A Helical Minibinder Against an SRPBCC Family Protein

The starting design is an 85-residue minibinder that lays its second and third helices against its target, an SRPBCC family protein. Every structure and binding effect described here is predicted by computer, and none is measured.

Target sequence: MHVEARKSINRSKSEVLAEIRKSGNLENYHPFCAENETDKWPGIGSIDYVKYLNGLKYRREFIKWDDTGYVLNIGVKRKLARVEWLVEGNQKNSSLKIRVSPELPYKNPVVKFFLWNFYVKHMLKTYLENVVGGFAEYIDTQTRVPKNKFGKHAWYS

Starting binder sequence: MLEFIRAKIARLQKEVAELDAAGDPRYEEFIEQMNQLLDVSAEELDELEEEAKGMSPEEQQRELSGFLERLVNRVFMFTIFFLPQ

Predicted complex (target, then binder):
């Protein structure tokens, strides 16, 4: 089970990659990120932290890092989700796609199916659309995106 | 509505404390995350109470209703992701 959002960007693939590879980059464009503190950076084995507007702090551990973007595990103590950042494009135009694959711990497959299909995926989809939208606005304007730019999110604001 | 929300936070804090007192290590992450969430929520409600002094009754109702909606969703999200199986 996963959910994703994509945004077309009027910048080269290399420009998009350069932005997402900056230490603390979430502070510039992520509408729900209050703080983005880096522990280890860059490359495979990078570790950073995102503090959401709701005050909670999650750890990101980067397990893949290459010329297409990166993959990370996010959680507090245990992995809660895998997150994939994929950058595609050429020297003129590109896109950023973010995919989240959460680990729902509920063992009953019927309950898991309903929780996913009627609640969790919609909450995550809205979240991802805000993040890629914030990125696209930031890279176009070079101006920090205000928090809650596209509205508050019930989980993260 | 403010008193209702404050009572809900206090009730949740009490329930989390009772779970913590039971001493089951499987719930350690859930307890930690819920305590943090409820502490932040209580602080946010205190700030909203102060801001509400300058609000019309209609503005106050909207802000408090929005606050309650976010609180319920955050508690539910934390239950889904942090409560052990």
């Amino acid at each position: 089970m996963h959910v994703e959002a994509r945004k077309s960007i009027n910048r080269s693939k290399s420009e998009v990659l350069a932005e997402i590879r900056k230490s603390g980059n979430l502070e510039n464009y992520h509408p729900f990120c209050a703080e983005n503190e880096t522990d280890k950076w860059p490359g495979i084995g990078s570790i950073d932290y995102v503090k959401y507007l709701n005050g909670l702090k999650y750890r990101r551990e980067f397990i893949k890092w290459d010329d297409t973007g990166y993959v990370l595990n996010i959680g507090v103590k245990r992995k809660l989700a895998r997150v994939e950042w994929l950058v595609e494009g050429n020297q003129k135009n590109s896109s950023l796609k973010i995919r989240v694959s959460p680990e729902l711990p509920y063992k009953n497959p019927v309950v898991k199916f309903f929780l996913w299909n009627f609640y969790v995926k919609h909450m995550l989809k809205t979240y991802l659309e805000n993040v890629v939208g914030g990125f696209a606005e930031y890279i176009d304007t070079q101006t920090r995106v205000p928090k809650n730019k596209f509205g508050k999110h019930a989980w993260y604001s | 509505m403010l008193e209702f929300i404050r009572a809900k936070i206090a009730r949740l804090q009490k329930e989390v404390a009772e779970l913590d007192a039971a001493g089951d290590p499987r719930y350690e992450e859930f307890i930690e995350q819920m305590n943090q969430l409820l502490d932040v929520s209580a602080e946010e409600l205190d700030e909203l109470e102060e801001e509400a002094k300058g609000m019309s009754p209609e503005e106050q109702q909207r802000e408090l209703s929005g606050f309650l909606e976010r609180l319920v969703n955050r508690v539910f999200m934390f239950t889904i992701f942090f409560l052990p199986q």

On binder helix 2, Glu29 and Glu32 form salt bridges with target Arg78 and Lys77, while Gln33 and Gln36 rest against target Val76 and Leu56. Helix 3 supplies most of the hydrophobic contact. Its Met77 lies on target Trp155, its Ile80 meets target Leu115, Tyr119 and Val120, and its Phe81 sits among target Leu80, Pro102, Leu104 and Trp155. All substitutions below are in the binder.

1. Problem: Does glutamine in place of Glu44 damage binding? Solution: It doesn't; predicted binding improves greatly over the start. On helix 2, the glutamate only grazes target Leu53, whereas glutamine hydrogen-bonds to the backbone of target Ser157. An amide can donate a hydrogen bond and carries no charge, which may suit this spot better. The salt bridges to target Arg78 and Lys77 disappear, yet this variant becomes the best design so far.

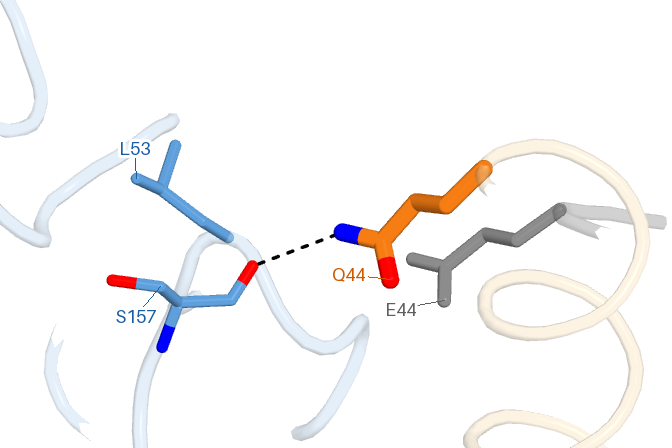
Glutamine (orange) in place of Glu44 (gray), with target Leu53 and Ser157 in blue. Dashes in these pictures mark polar contacts in a single prediction; the discussion ignores those that don't recur across predictions.

2. Problem: With phenylalanine in place of Arg70, is the binder worse than the best design so far? Solution: Yes, it is predicted to bind far worse. This helix 3 arginine touches target Lys152 and Ala154, despite sharing the lysine's positive charge. Phenylalanine keeps both contacts, adds target His153 and removes the like-charge pairing, so the contacts don't explain the drop. Arg70 stays.

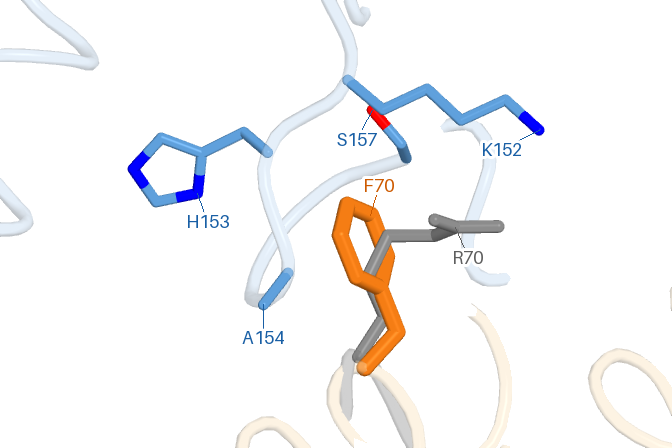
Phenylalanine in place of Arg70, with target Lys152, His153 and Ala154.

3. Problem: What does isoleucine in place of Gln36 do to affinity? Solution: Computed affinity increases. Both side chains lean from helix 2 onto target Gly55, and binder Asn73 gains a backbone hydrogen bond with target Tyr119. A nonpolar side chain may be cheaper to bury against the glycine than an amide that has to shed water. Ile36 is carried forward.

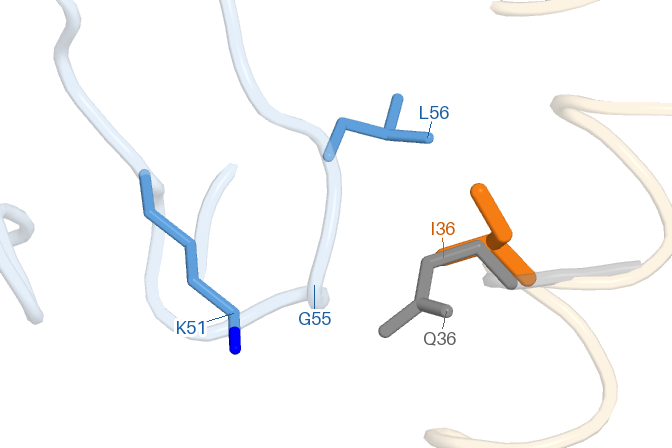
Isoleucine in place of Gln36, with target Lys51, Gly55 and Leu56.

4. Problem: Does the variant with tyrosine in place of Glu32 bind more tightly than the best design so far? Solution: No, predicted binding is essentially unchanged. At this stage neither residue holds a lasting contact from this helix 2 position. Binder Glu29 loses a hydrogen bond to the backbone of target Lys77, at no evident cost. Glu32 remains.

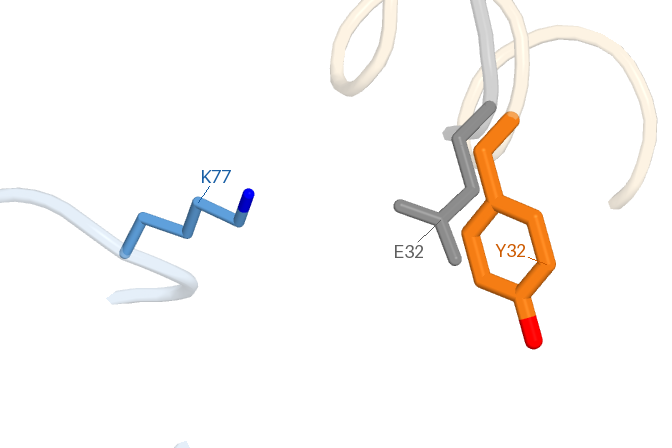
Tyrosine in place of Glu32, with target Lys77.

5. Problem: Is binding up, down or flat with valine in place of Met77? Solution: Down, in the prediction. Valine still touches target Trp155 from helix 3, but binder Ile80 loses target Tyr119, and binder Phe81 loses target Leu80 and Pro102. The long, flexible methionine probably seats this stretch of helix better than a short side chain can, and it is retained.

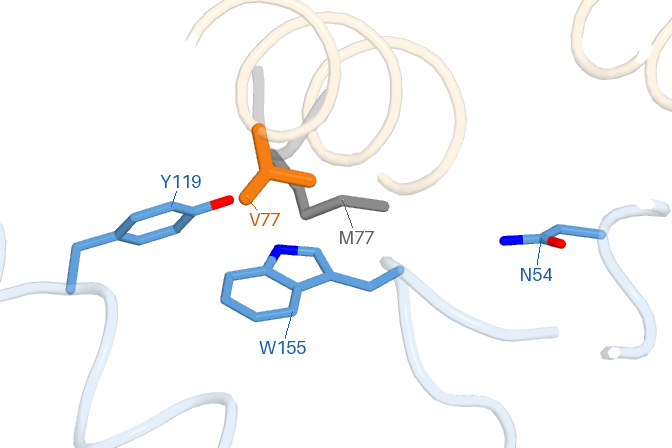
Valine in place of Met77, with target Asn54, Tyr119 and Trp155.

6. Problem: Does lysine in place of Arg74 harm binding? Solution: It doesn't; modelled binding improves. The helix 3 arginine touches target Asn54 and hydrogen-bonds to the backbone of target Ala154. Lysine instead lies along target Ala154 and Trp155 and bonds to the backbone of target Ser157, which binder Gln44 releases. Binder Thr79 and Gln85 also pick up contacts with target Tyr106. The slimmer side chain may fit the target loop better while keeping the positive charge. Lys74 joins the best design so far.

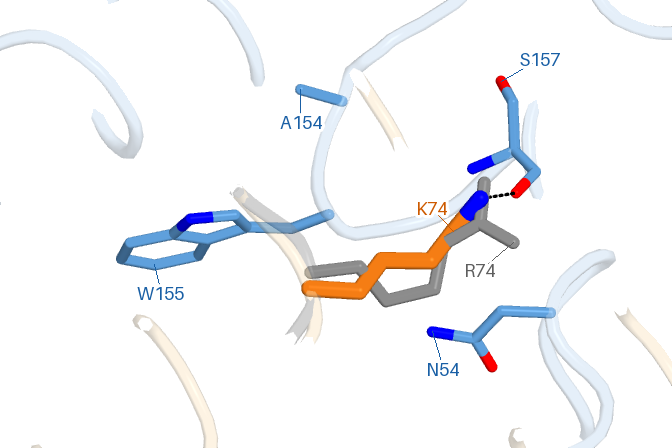
Lysine in place of Arg74, with target Asn54, Ala154, Trp155 and Ser157.

7. Problem: Does alanine in place of Met77 make a worse binder than the best design so far? Solution: Yes, it is expected to bind worse. Contact with target Trp155 survives, but binder Thr79 loses its backbone hydrogen bond with target Tyr106. Alanine favors helices and still suffers as valine does, which suggests that side-chain length matters here. Met77 stays.

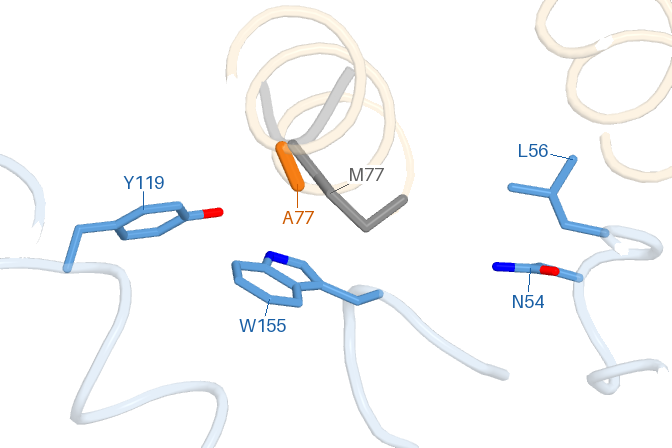
Alanine in place of Met77, with target Asn54, Leu56, Tyr119 and Trp155.

8. Problem: How does tyrosine in place of Glu69 affect affinity? Solution: There is no discernible effect on predicted affinity. The glutamate on helix 3 has no regular partner, while tyrosine reaches target Ala154. Elsewhere, binder Glu32 loses a salt bridge to target Lys77 and binder Ile36 leaves target Leu56, so gains and losses may cancel. The substitution is set aside.

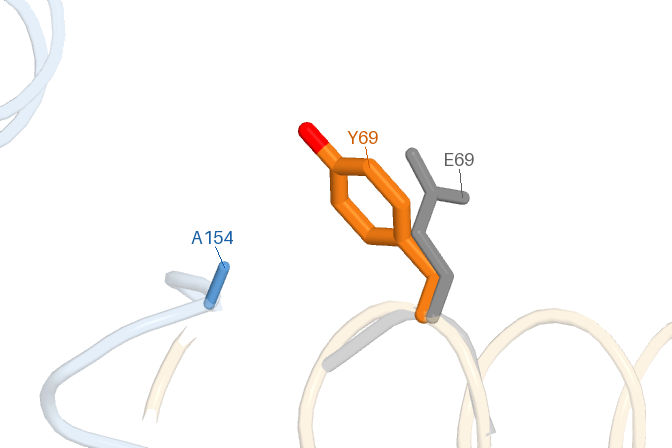
Tyrosine in place of Glu69, with target Ala154.

9. Problem: Does tryptophan in place of Gln33 tighten binding relative to the best design so far? Solution: No, computed binding is weaker. The helix 2 glutamine touches target Val76, and tryptophan adds target Leu56 and Lys57. However, binder Glu32, Ile36 and Lys74 lose their respective contacts with target Lys77, Leu56 and Ala154. The bulky ring seems to gain its place at other residues' expense. Gln33 is kept.

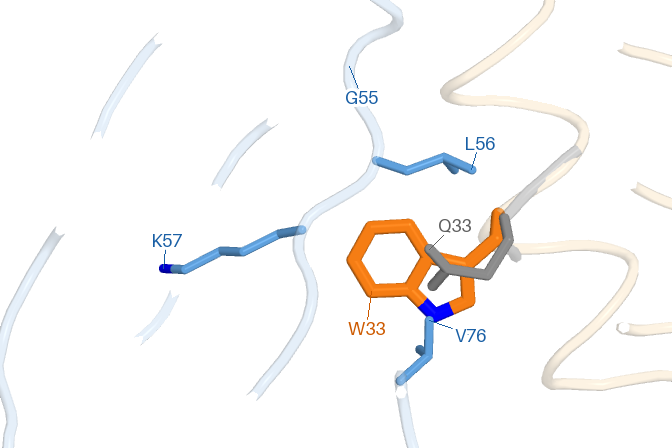
Tryptophan in place of Gln33, with target Leu56, Lys57 and Val76.

10. Problem: Up, down or flat: where does serine in place of Ala42 leave binding? Solution: Flat, as modelled. Neither small side chain engages the target consistently from this part of helix 2, so the added hydroxyl presumably has little to offer. Ala42 remains.

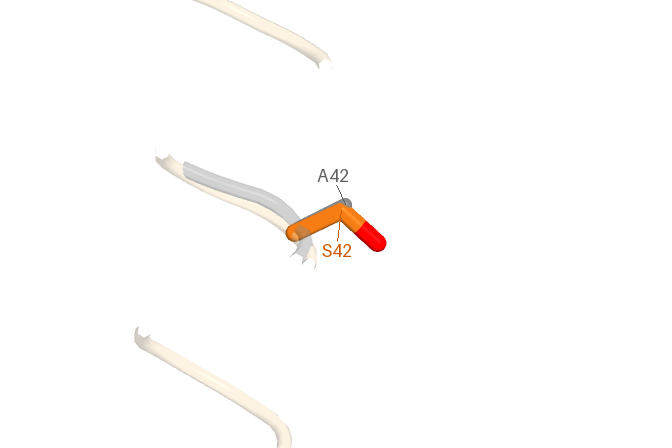
Serine in place of Ala42, with no target residue near enough to show.

11. Problem: Does threonine in place of Ile80 damage binding? Solution: It does; predicted binding suffers. Isoleucine on helix 3 spans target Leu115, Tyr119 and Val120, while threonine holds only Leu115. A smaller, polar side chain probably covers this hydrophobic patch poorly. Ile80 stays.

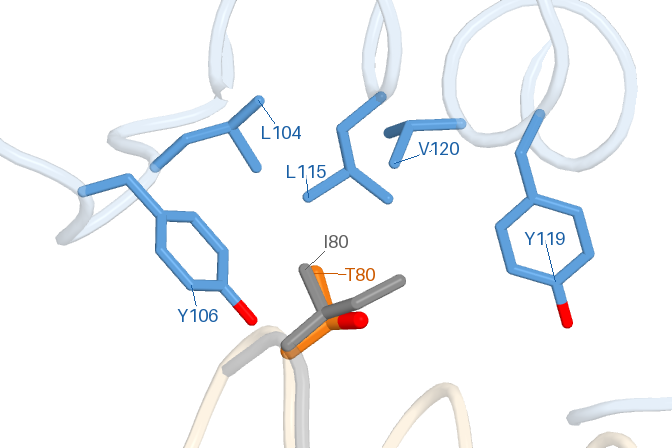
Threonine in place of Ile80, with target residues including Leu115, Tyr119 and Val120.

12. Problem: With lysine in place of Thr79, does the binder fall behind the best design so far? Solution: No, it is predicted to bind about the same. This helix 3 position hydrogen-bonds to target Tyr106 through its backbone in both designs, which likely explains why the side chain can change. Thr79 is retained.

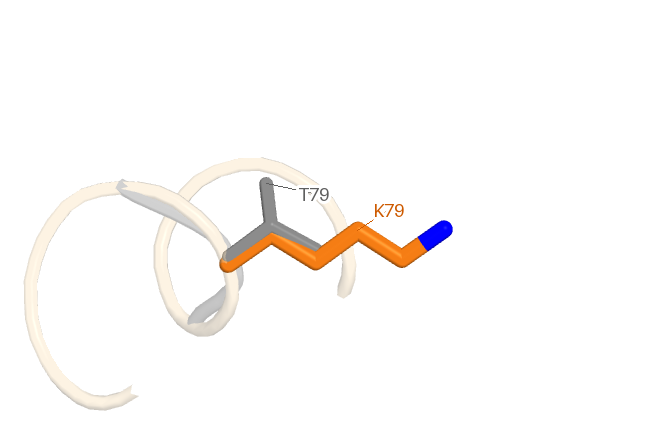
Lysine in place of Thr79, with no target residue close enough to draw.

13. Problem: What effect does histidine in place of Leu37 have on affinity? Solution: Modelled affinity decreases. Leucine on helix 2 rests against target Asn54 and Leu56, whereas histidine only brushes Asn54. Binder Glu32, Ile36 and Val40 also lose contacts with target Lys77, Leu56 and Gly55, respectively. A rigid, polar ring may fit awkwardly here and disturb its neighbors. Leu37 stays.

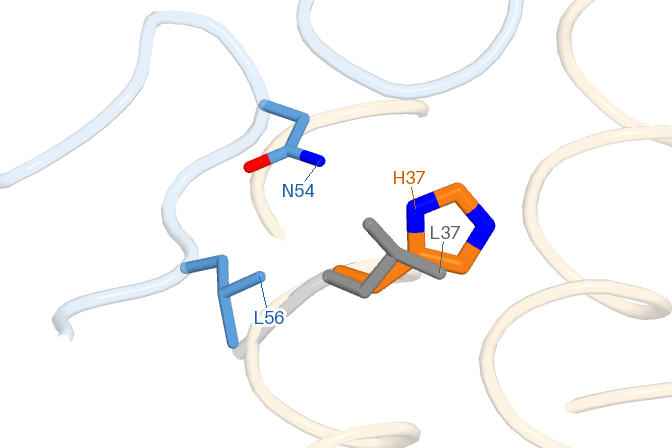
Histidine in place of Leu37, with target Asn54 and Leu56.

14. Problem: Does the variant with leucine in place of Phe76 hold the target more tightly than the best design so far? Solution: No, computed binding is essentially unchanged. Both residues lie against target Tyr119 from helix 3, suggesting that this contact needs no aromatic ring on the binder. Phe76 is kept.

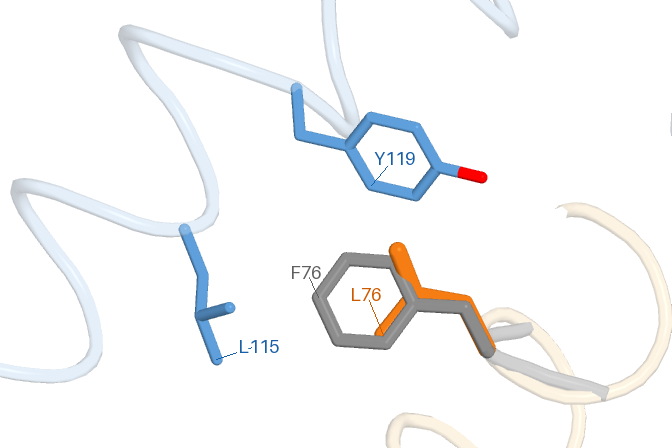
Leucine in place of Phe76, with target Leu115 and Tyr119.

15. Problem: Does binding go up, go down or stay flat with aspartate in place of Glu32? Solution: The prediction stays flat. The shorter aspartate gives up the salt bridge to target Lys77. That bridge comes and goes among the variants and probably contributes little. Glu32 remains.

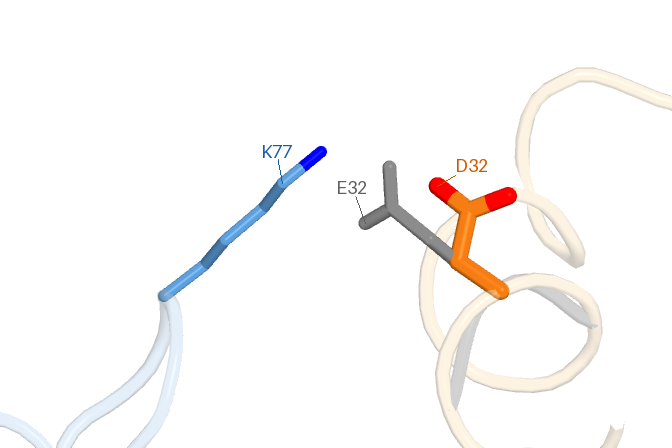
Aspartate in place of Glu32, with target Lys77.

16. Problem: Does glycine in place of Leu37 hurt binding? Solution: It doesn't; predicted binding is stable. Glycine hardly reaches leucine's partners, target Asn54 and Leu56, and binder Val40, Lys74 and Thr79 also shed contacts. The contacts don't explain this tolerance, but it suggests that histidine's penalty comes from its own poor fit more than from the missing leucine. The substitution is not adopted.

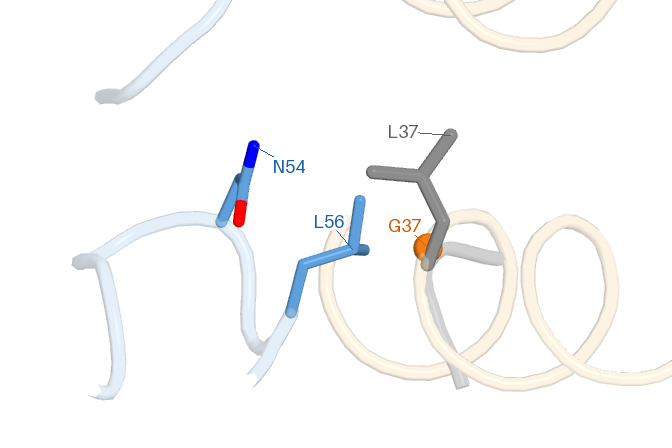
Glycine in place of Leu37, with target Asn54 and Leu56.

The best design overall is variant 6, which combines Gln44, Ile36 and Lys74. It is predicted to bind far better than the start, and its interface is modelled with confidence.

Final binder sequence: MLEFIRAKIARLQKEVAELDAAGDPRYEEFIEQMNILLDVSAEQLDELEEEAKGMSPEEQQRELSGFLERLVNKVFMFTIFFLPQ

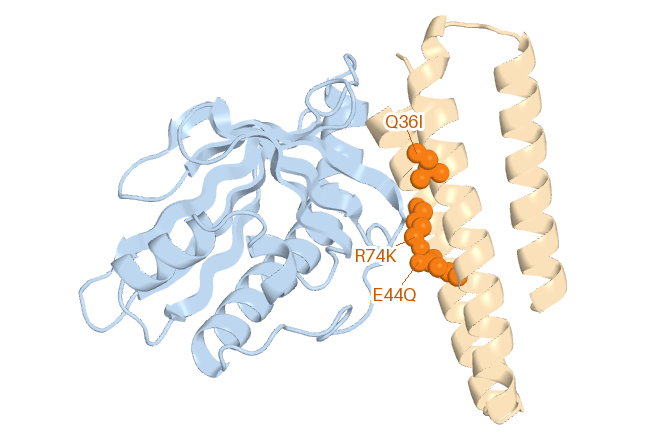
The final complex, with the target pale blue, the binder pale orange and the side chains that differ from the start as orange spheres.

Against this target, the predictions favor a hydrophobic face on binder helix 3, with a long methionine at 77 over target Trp155 and isoleucine at 80 across target Leu115, Tyr119 and Val120. Binder Phe78, Phe81 and Phe82 extend that face, though no variant tests them. Beside the target loop running from Lys152 to Ser157, the favored binder residues are lysine at 74 and arginine at 70.

On helix 2, the predictions favor nonpolar isoleucine at 36 against target Gly55 and Leu56, and neutral glutamine over glutamate at 44, where the final design hydrogen-bonds to the backbone of target Leu53. Binder positions 32, 42, 69, 76 and 79 tolerate the substitutions tried without gaining from them.

The predictions argue against a short side chain at 77, a small polar one at 80, histidine at 37, tryptophan at 33 and especially phenylalanine at 70. Those last two reach more target residues than the side chains they replace, so added contact alone is a poor guide to predicted binding.